Engineer: The target is ubiquitin from Vairimorpha: MNIKIKTLLGKDLDIEIDSGATVLDLKRSIELKEGIAVEQQKLVYNGRLLDNNADLLKNQNLQNRSVVHMVIALRGG

The starting antibody Fv is: VH: EVQLVESGGGLIQPGGSLRLSCAASGFTFTDHLDSWVRQAPGKGLEWVSVIKPNGKTYYADSVKGRFTISRDNSKNTLYLQMSSLRAEDTAVYYCARQNDSGEYYWGQGTMVTVSS VL: DIQMTQSPFTLSASVGDRVTITCRASQSIEYYFNWYQQKPGKAPKLLIYAAVILQSGVPSRFSGSESGTDFTLTISSLQPEDFATYYCQQFKNGPQTFGQGTKVEIK

Predicted starting complex, target first:
Amino acid sequence: MNIKIKTLLGKDLDIEIDSGATVLDLKRSIELKEGIAVEQQKLVYNGRLLDNNADLLKNQNLQNRSVVHMVIALRGG
Amino acid sequence: EVQLVESGGGLIQPGGSLRLSCAASGFTFTDHLDSWVRQAPGKGLEWVSVIKPNGKTYYADSVKGRFTISRDNSKNTLYLQMSSLRAEDTAVYYCARQNDSGEYYWGQGTMVTVSS
Amino acid sequence: DIQMTQSPFTLSASVGDRVTITCRASQSIEYYFNWYQQKPGKAPKLLIYAAVILQSGVPSRFSGSESGTDFTLTISSLQPEDFATYYCQQFKNGPQTFGQGTKVEIK
């Protein structure tokens, strides 16, 4: 499935991911494509943070062409 | 520590011009959205202008054609050039900076009074 | 462009009360939405960003939620320091809009 990721400053990216993937798998795919560390990623979908990395994406109601908003937390400090 | 400090406010006659400055310091990120927001005495917040990371600018209808936002990255300074000032432009002017982390920083404000 | 209708304009409450403030957007703004608190003579302070994320250092009694174009700020148990004016803001696309504000006063 293809997931669209939008940042707060209005940048878009497209992530192709397996329909059986987890939240962690999505975060790792974003890291691979954009270099944004998994621990910096706050993903908002359907009014909540996707903060349990073990959750299946389909159990969060993500499907093809879903839009997920990403907040990029500041690196350490 | 991060800081935004506004300056350049003051008393000006209607039709006059004024340039506000916002000095930014302590920021460690490069992508940011910078805004001017004003607040008339006893009133709410009103967005005035924004400059995006790509340099594109937008203005509230009430100031379009009279105000110009700009940014000098070498001096880490945001500007608002105001011209054809009116009494309804009287307000505290805040600069604000937002990044992709959702952090949103405000300056302390500078007062602009437009009066004869 | 995008209008933000904030309600109520004024709210009288007592310490310990649950307080709810709403903003309605005239069109979809997704999660390009923030809540601010402002005390007299001070610059606004960010409370909630991306509609639902609590800013670092903000007490957990504050929360944000959204349903379509309706956005809600909730204070679960009002404290003395929470008497202030609250503003919502949309920043989808270029132009931004603040709500008119909600003054939370001592009952």

How does it sit?

Analyst: It covers the sheet face around V44, H69 and V71 and the loop bearing L8 and L9. The heavy chain meets that loop and the tail from I72 to L74, while the light chain lies across the sheet. Numbering is sequential along each chain, with H: and L: marking binder residues and target residues left unprefixed. Every structure and outcome here is a prediction, not a measurement.

Engineer: What does Y to L at position L:32 do?

Analyst: Computed binding goes down. In CDR-L1, L:Y32 hydrogen bonds to the T7 backbone and rests against L8 and H69. Leucine has neither ring nor hydroxyl, but its placement is too uncertain to describe new contacts.

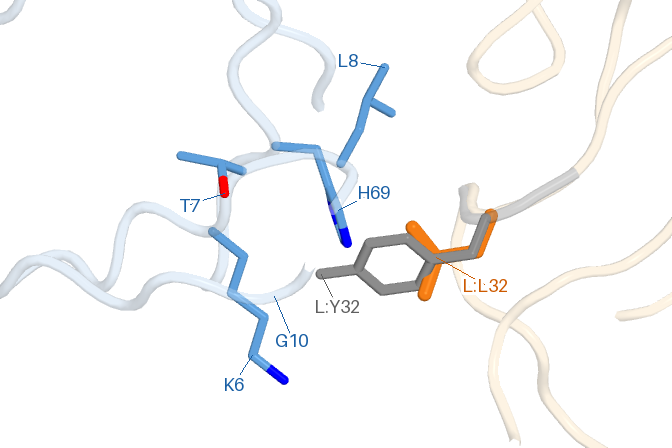
Y to L at position L:32 near T7, L8 and H69, with the old side chain gray, the new one orange and target residues blue. The close-ups each come from a single predicted structure, whose polar contacts are dashed; the text goes by what most predictions agree on, which may be fewer bonds.

Engineer: And L to I at position H:33?

Analyst: It is about level by the score. Both isomers lie against L9 from CDR-H1, so branching seems to matter little. The starting design remains the parent.

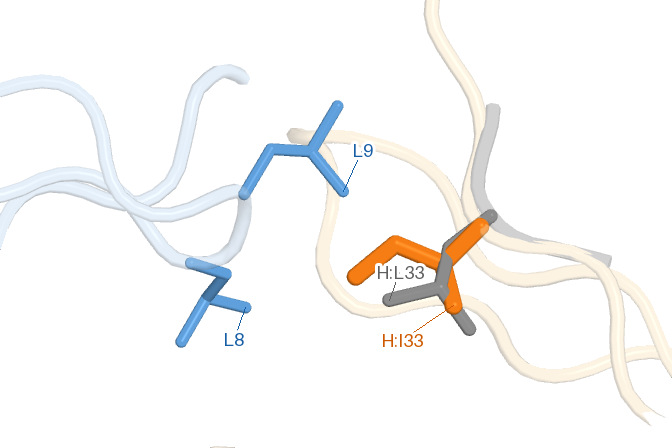
L to I at position H:33, beside L8 and L9.

Engineer: How about V to I at position L:52?

Analyst: This variant is a better predicted binder and becomes the parent. The CDR-L2 residue keeps V44 and G47 and now reaches R48. That extra reach plausibly outweighs losing the L:Y49 hydrogen bond to K42 and the L:I53 contact with V44.

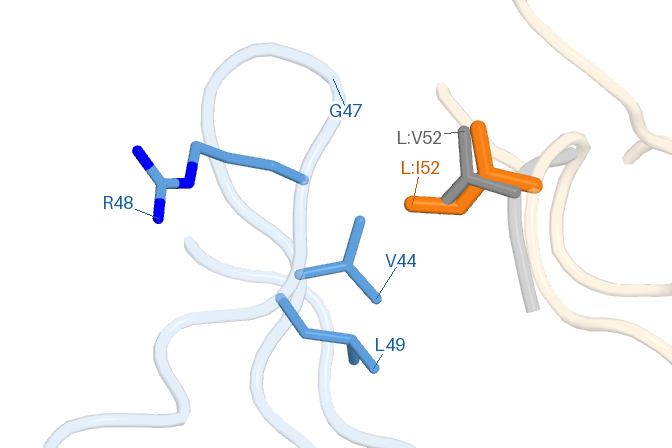
V to I at position L:52, with V44, G47 and R48.

Engineer: What about L to E at position H:33 with K to R at position H:52?

Analyst: Computed binding goes up, and both replacements carry forward. H:E33 still lies against L9. In CDR-H2, H:K52 only grazes L9, whereas H:R52 hydrogen bonds to its backbone, a natural role for a guanidinium group. L:Y49 regains its bond to K42, and L:I53 touches K42 and V44. Neither replacement can be credited alone.

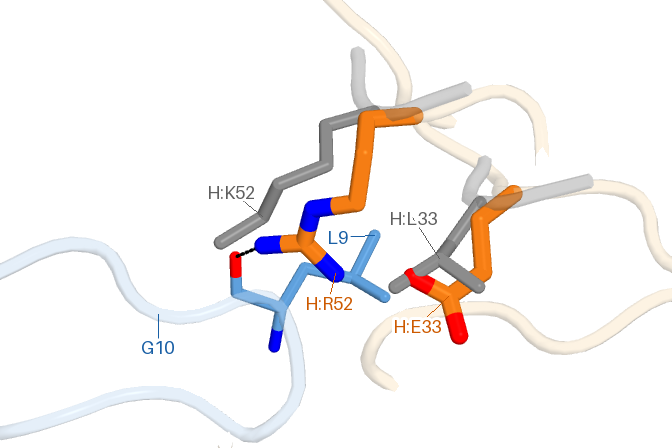
L to E at position H:33 and K to R at position H:52, near L9 and G10.

Engineer: Take D to E at position H:31 with I to V at position L:52.

Analyst: The pair is inferior by the score. H:D31 hardly reaches L9, while the longer H:E31 forms a salt bridge with K11. But L:V52 gives up R48. Given the earlier comparison of valine and isoleucine, I suspect that loss outweighs the bridge.

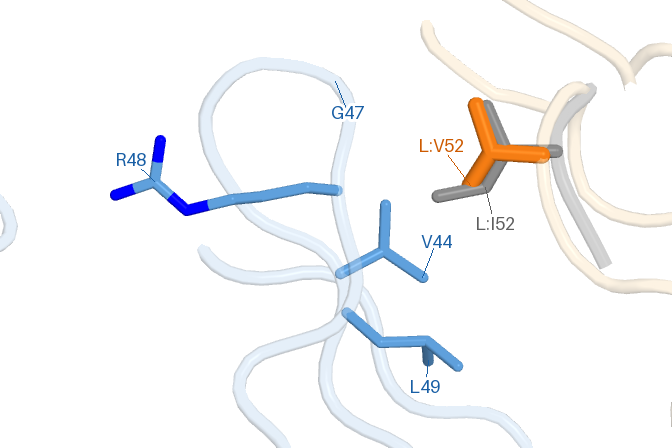
I to V at position L:52, with V44, G47 and R48.

Engineer: What happens with Y to Q at position L:32?

Analyst: It is a far poorer predicted binder. Glutamine hydrogen bonds to the L8 backbone instead of T7's and loses the ring's packing on L8 and H69. H:Q98 gains L9, but H:D100 loses packing on I72, L:I52 leaves G47, and L:E30 loses its hydrogen bond to H69. A polar tip alone seems no substitute for tyrosine.

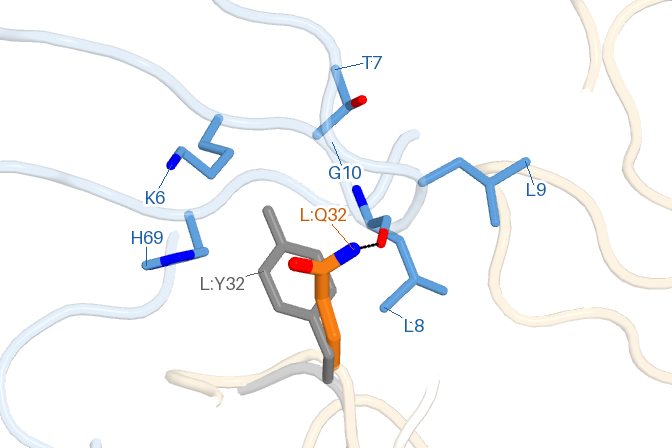
Y to Q at position L:32, near T7, L8 and H69.

Engineer: And Y to R at position L:49?

Analyst: Computed binding falls. This framework tyrosine hydrogen bonds to K42 and leans on V71, and arginine scarcely meets either. A positive charge is probably unwelcome beside that lysine. L:A50 gains L8, but H:S101 loses L74 and L:I53 loses V44.

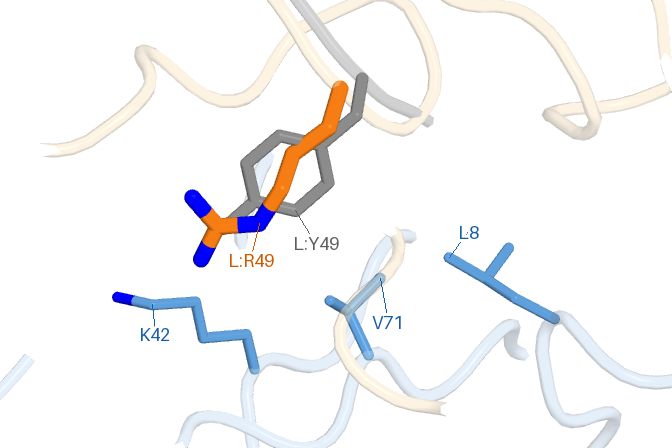
Y to R at position L:49, with K42 and V71.

Engineer: Suppose we combine G to S at position H:102 and Y to L at position L:31.

Analyst: That is far inferior by the score. L:Y31 covers V44, G47 and H69 and hydrogen bonds to the G47 backbone; leucine keeps only V44 and H69. In CDR-H3, glycine brushes L8 and V71, and serine only V71. H:D100 trades I72 packing for T7, and H:Y104 gains L8. Losing G47 is a plausible cause, though the serine may contribute.

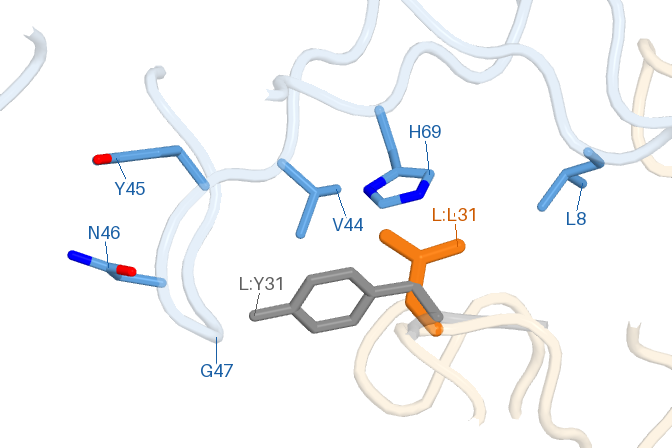
Y to L at position L:31, with V44, G47 and H69.

Engineer: What does D to M at position H:100 give?

Analyst: Computed binding drops sharply. From CDR-H3, H:D100 hydrogen bonds to T7 and the backbones of L8 and L9, packs against L9 and I72, and pairs its own backbone with I72's. Methionine has no reliable predicted placement, but presumably cannot replace a carboxylate that accepts several hydrogen bonds at once.

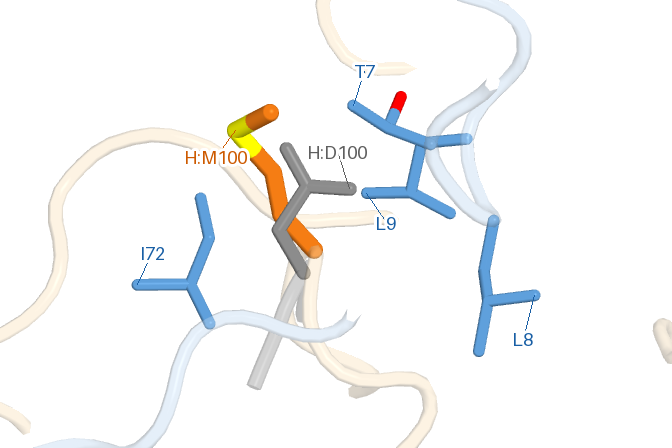
D to M at position H:100, among T7, L8, L9 and I72.

Engineer: How do N to Q at position H:99 and S to F at position H:101 fare together?

Analyst: They make a poorer predicted binder. H:N99 skims L8 and L9, and glutamine only L9. H:S101 sits against A73 and L74, while phenylalanine takes I72 and L74. L:Y49 also loses its bond to K42. The ring may be too bulky beside the tail, but the two effects cannot be separated.

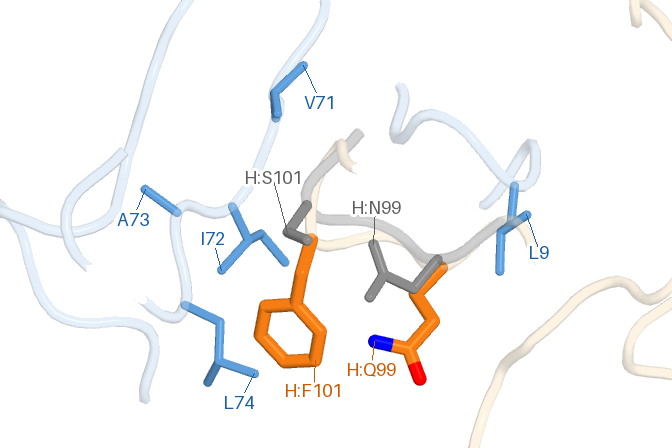
N to Q at position H:99 and S to F at position H:101, near L9, I72, A73 and L74.

Engineer: And Q to N at position H:98?

Analyst: It is superior by the score and becomes the parent. Both amides make only glancing contact with L9, so their own contacts do not explain it. H:D100 gains packing on T7 while L:I53 loses V44; perhaps the shorter side chain lets CDR-H3 settle differently.

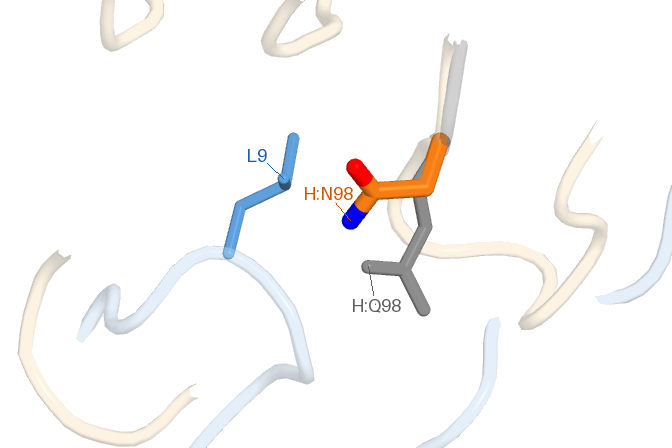
Q to N at position H:98, beside L9.

Engineer: What about I to P at position L:52?

Analyst: Computed binding goes down steeply. Proline keeps V44 but loses G47 and R48, and the L:Y49 bond to K42 disappears. Its ring reaches less far and may also distort CDR-L2.

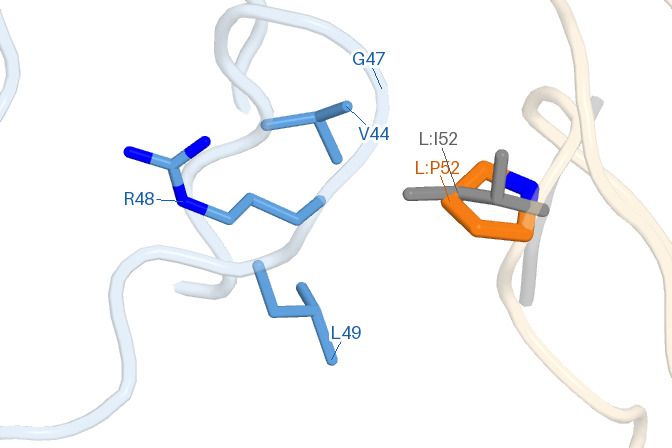
I to P at position L:52, with V44, G47 and R48.

Engineer: Consider A to I at position L:50.

Analyst: The variant is a much poorer predicted binder. In CDR-L2, alanine just brushes L8 and V71, whereas isoleucine presses on L8 and V44. L:Y49 and L:F91 gain L8, and L:I53 regains V44. However, the L:E30 hydrogen bond to H69, the L:Y49 bond to K42 and H:D100's packing on T7 all go. The added bulk probably shifts the surrounding polar contacts out of line.

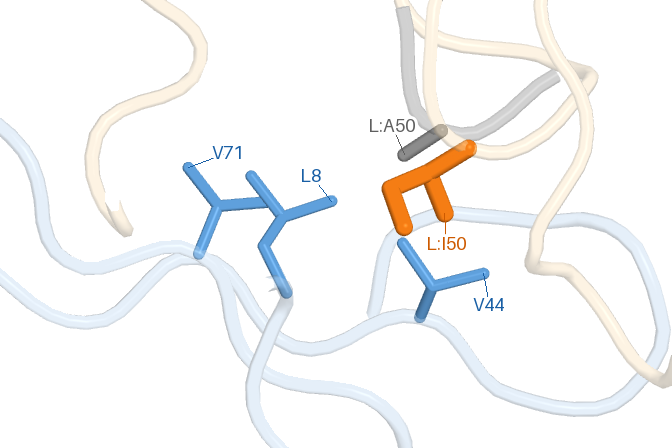
A to I at position L:50, with L8, V44 and V71.

Engineer: How does Y to M at position L:31 compare?

Analyst: It is inferior by the score. Methionine keeps only H69, losing V44, G47 and the backbone hydrogen bond. As with leucine, a hydrophobic chain seems unable to span what tyrosine does.

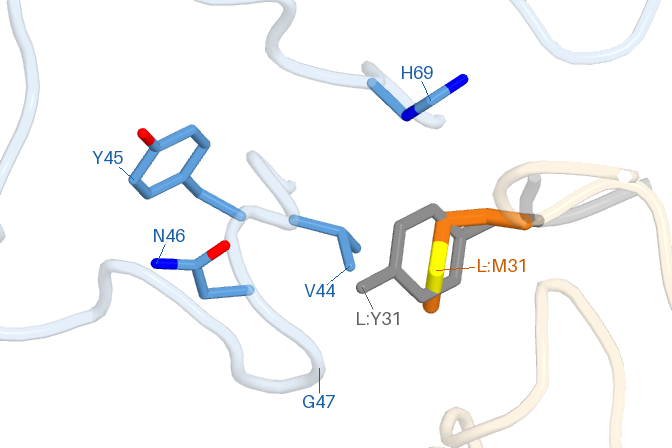
Y to M at position L:31, with V44, G47 and H69.

Engineer: And D to S at position H:31 with Y to R at position L:32?

Analyst: Computed binding declines. Serine, like aspartate, stays at the fringe of L9. L:R32 gives up tyrosine's contacts with T7, L8 and H69 and puts positive charge near K6. H:F29 gains L74 while H:P53 loses L9. Arginine is the likelier cause, since the other replacements of L:Y32 also fare poorly.

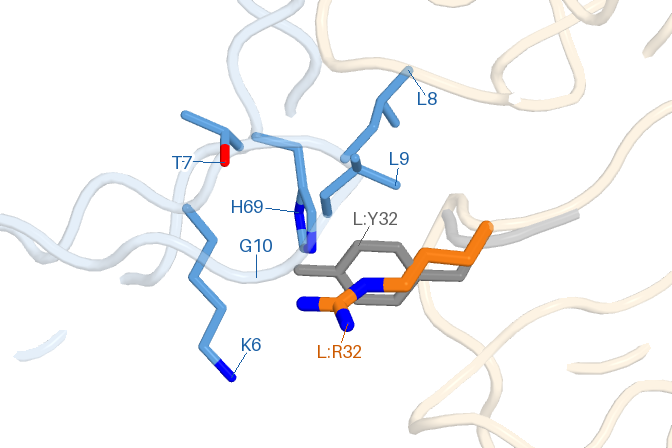
Y to R at position L:32, near K6, T7, L8 and H69.

Engineer: What about S to D at position H:101 with F to E at position L:91?

Analyst: This is a poorer predicted binder. H:D101 trades serine's packing on L74 for faint contact with V71 through L74. In CDR-L3, phenylalanine grazes L8, while glutamate makes no lasting contact. L:I53 regains V44, but H:E33 loses L9 and H:D100 loses its T7 packing. Either charge may be ill suited to these nonpolar neighbors.

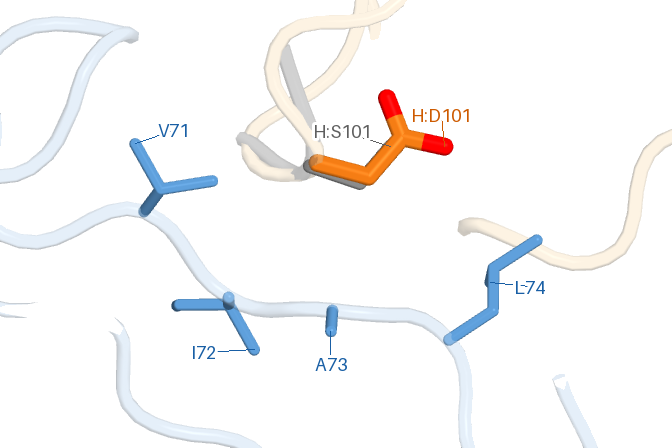
S to D at position H:101, beside V71, I72, A73 and L74.

Engineer: Which design is best overall?

Analyst: The one carrying L:I52, H:E33, H:R52 and H:N98. It is a far better predicted binder than the start, with a confidently modelled interface: VH: EVQLVESGGGLIQPGGSLRLSCAASGFTFTDHEDSWVRQAPGKGLEWVSVIRPNGKTYYADSVKGRFTISRDNSKNTLYLQMSSLRAEDTAVYYCARNNDSGEYYWGQGTMVTVSS VL: DIQMTQSPFTLSASVGDRVTITCRASQSIEYYFNWYQQKPGKAPKLLIYAAIILQSGVPSRFSGSESGTDFTLTISSLQPEDFATYYCQQFKNGPQTFGQGTKVEIK

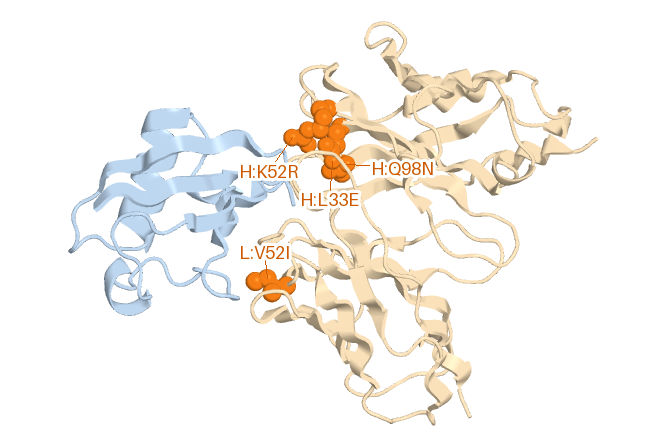
The whole final complex, with the target pale blue, the binder pale orange and side chains that differ from the start as orange spheres.

Engineer: So what does this target want from a binder?

Analyst: The predictions favor hydrophobic cover over L8, V44 and V71, held in place by hydrogen bonds, many to the target's backbone. That means aspartate at H:100 for T7 through L9, and tyrosines at L:31 for G47, L:32 for T7 and H69, and L:49 for K42. Isoleucine at L:52 reaches R48, and L:E30 pairs with K6 throughout the designs carried forward from the start to the best, as both ends show. Around L9, they favor H:E33 with H:R52, and the shorter amide at H:98.

They disfavor replacing those tyrosines or H:D100, bulk at L:50, proline at L:52, and positive charge near K6 or K42. More tentatively, H:101 is best left small and neutral.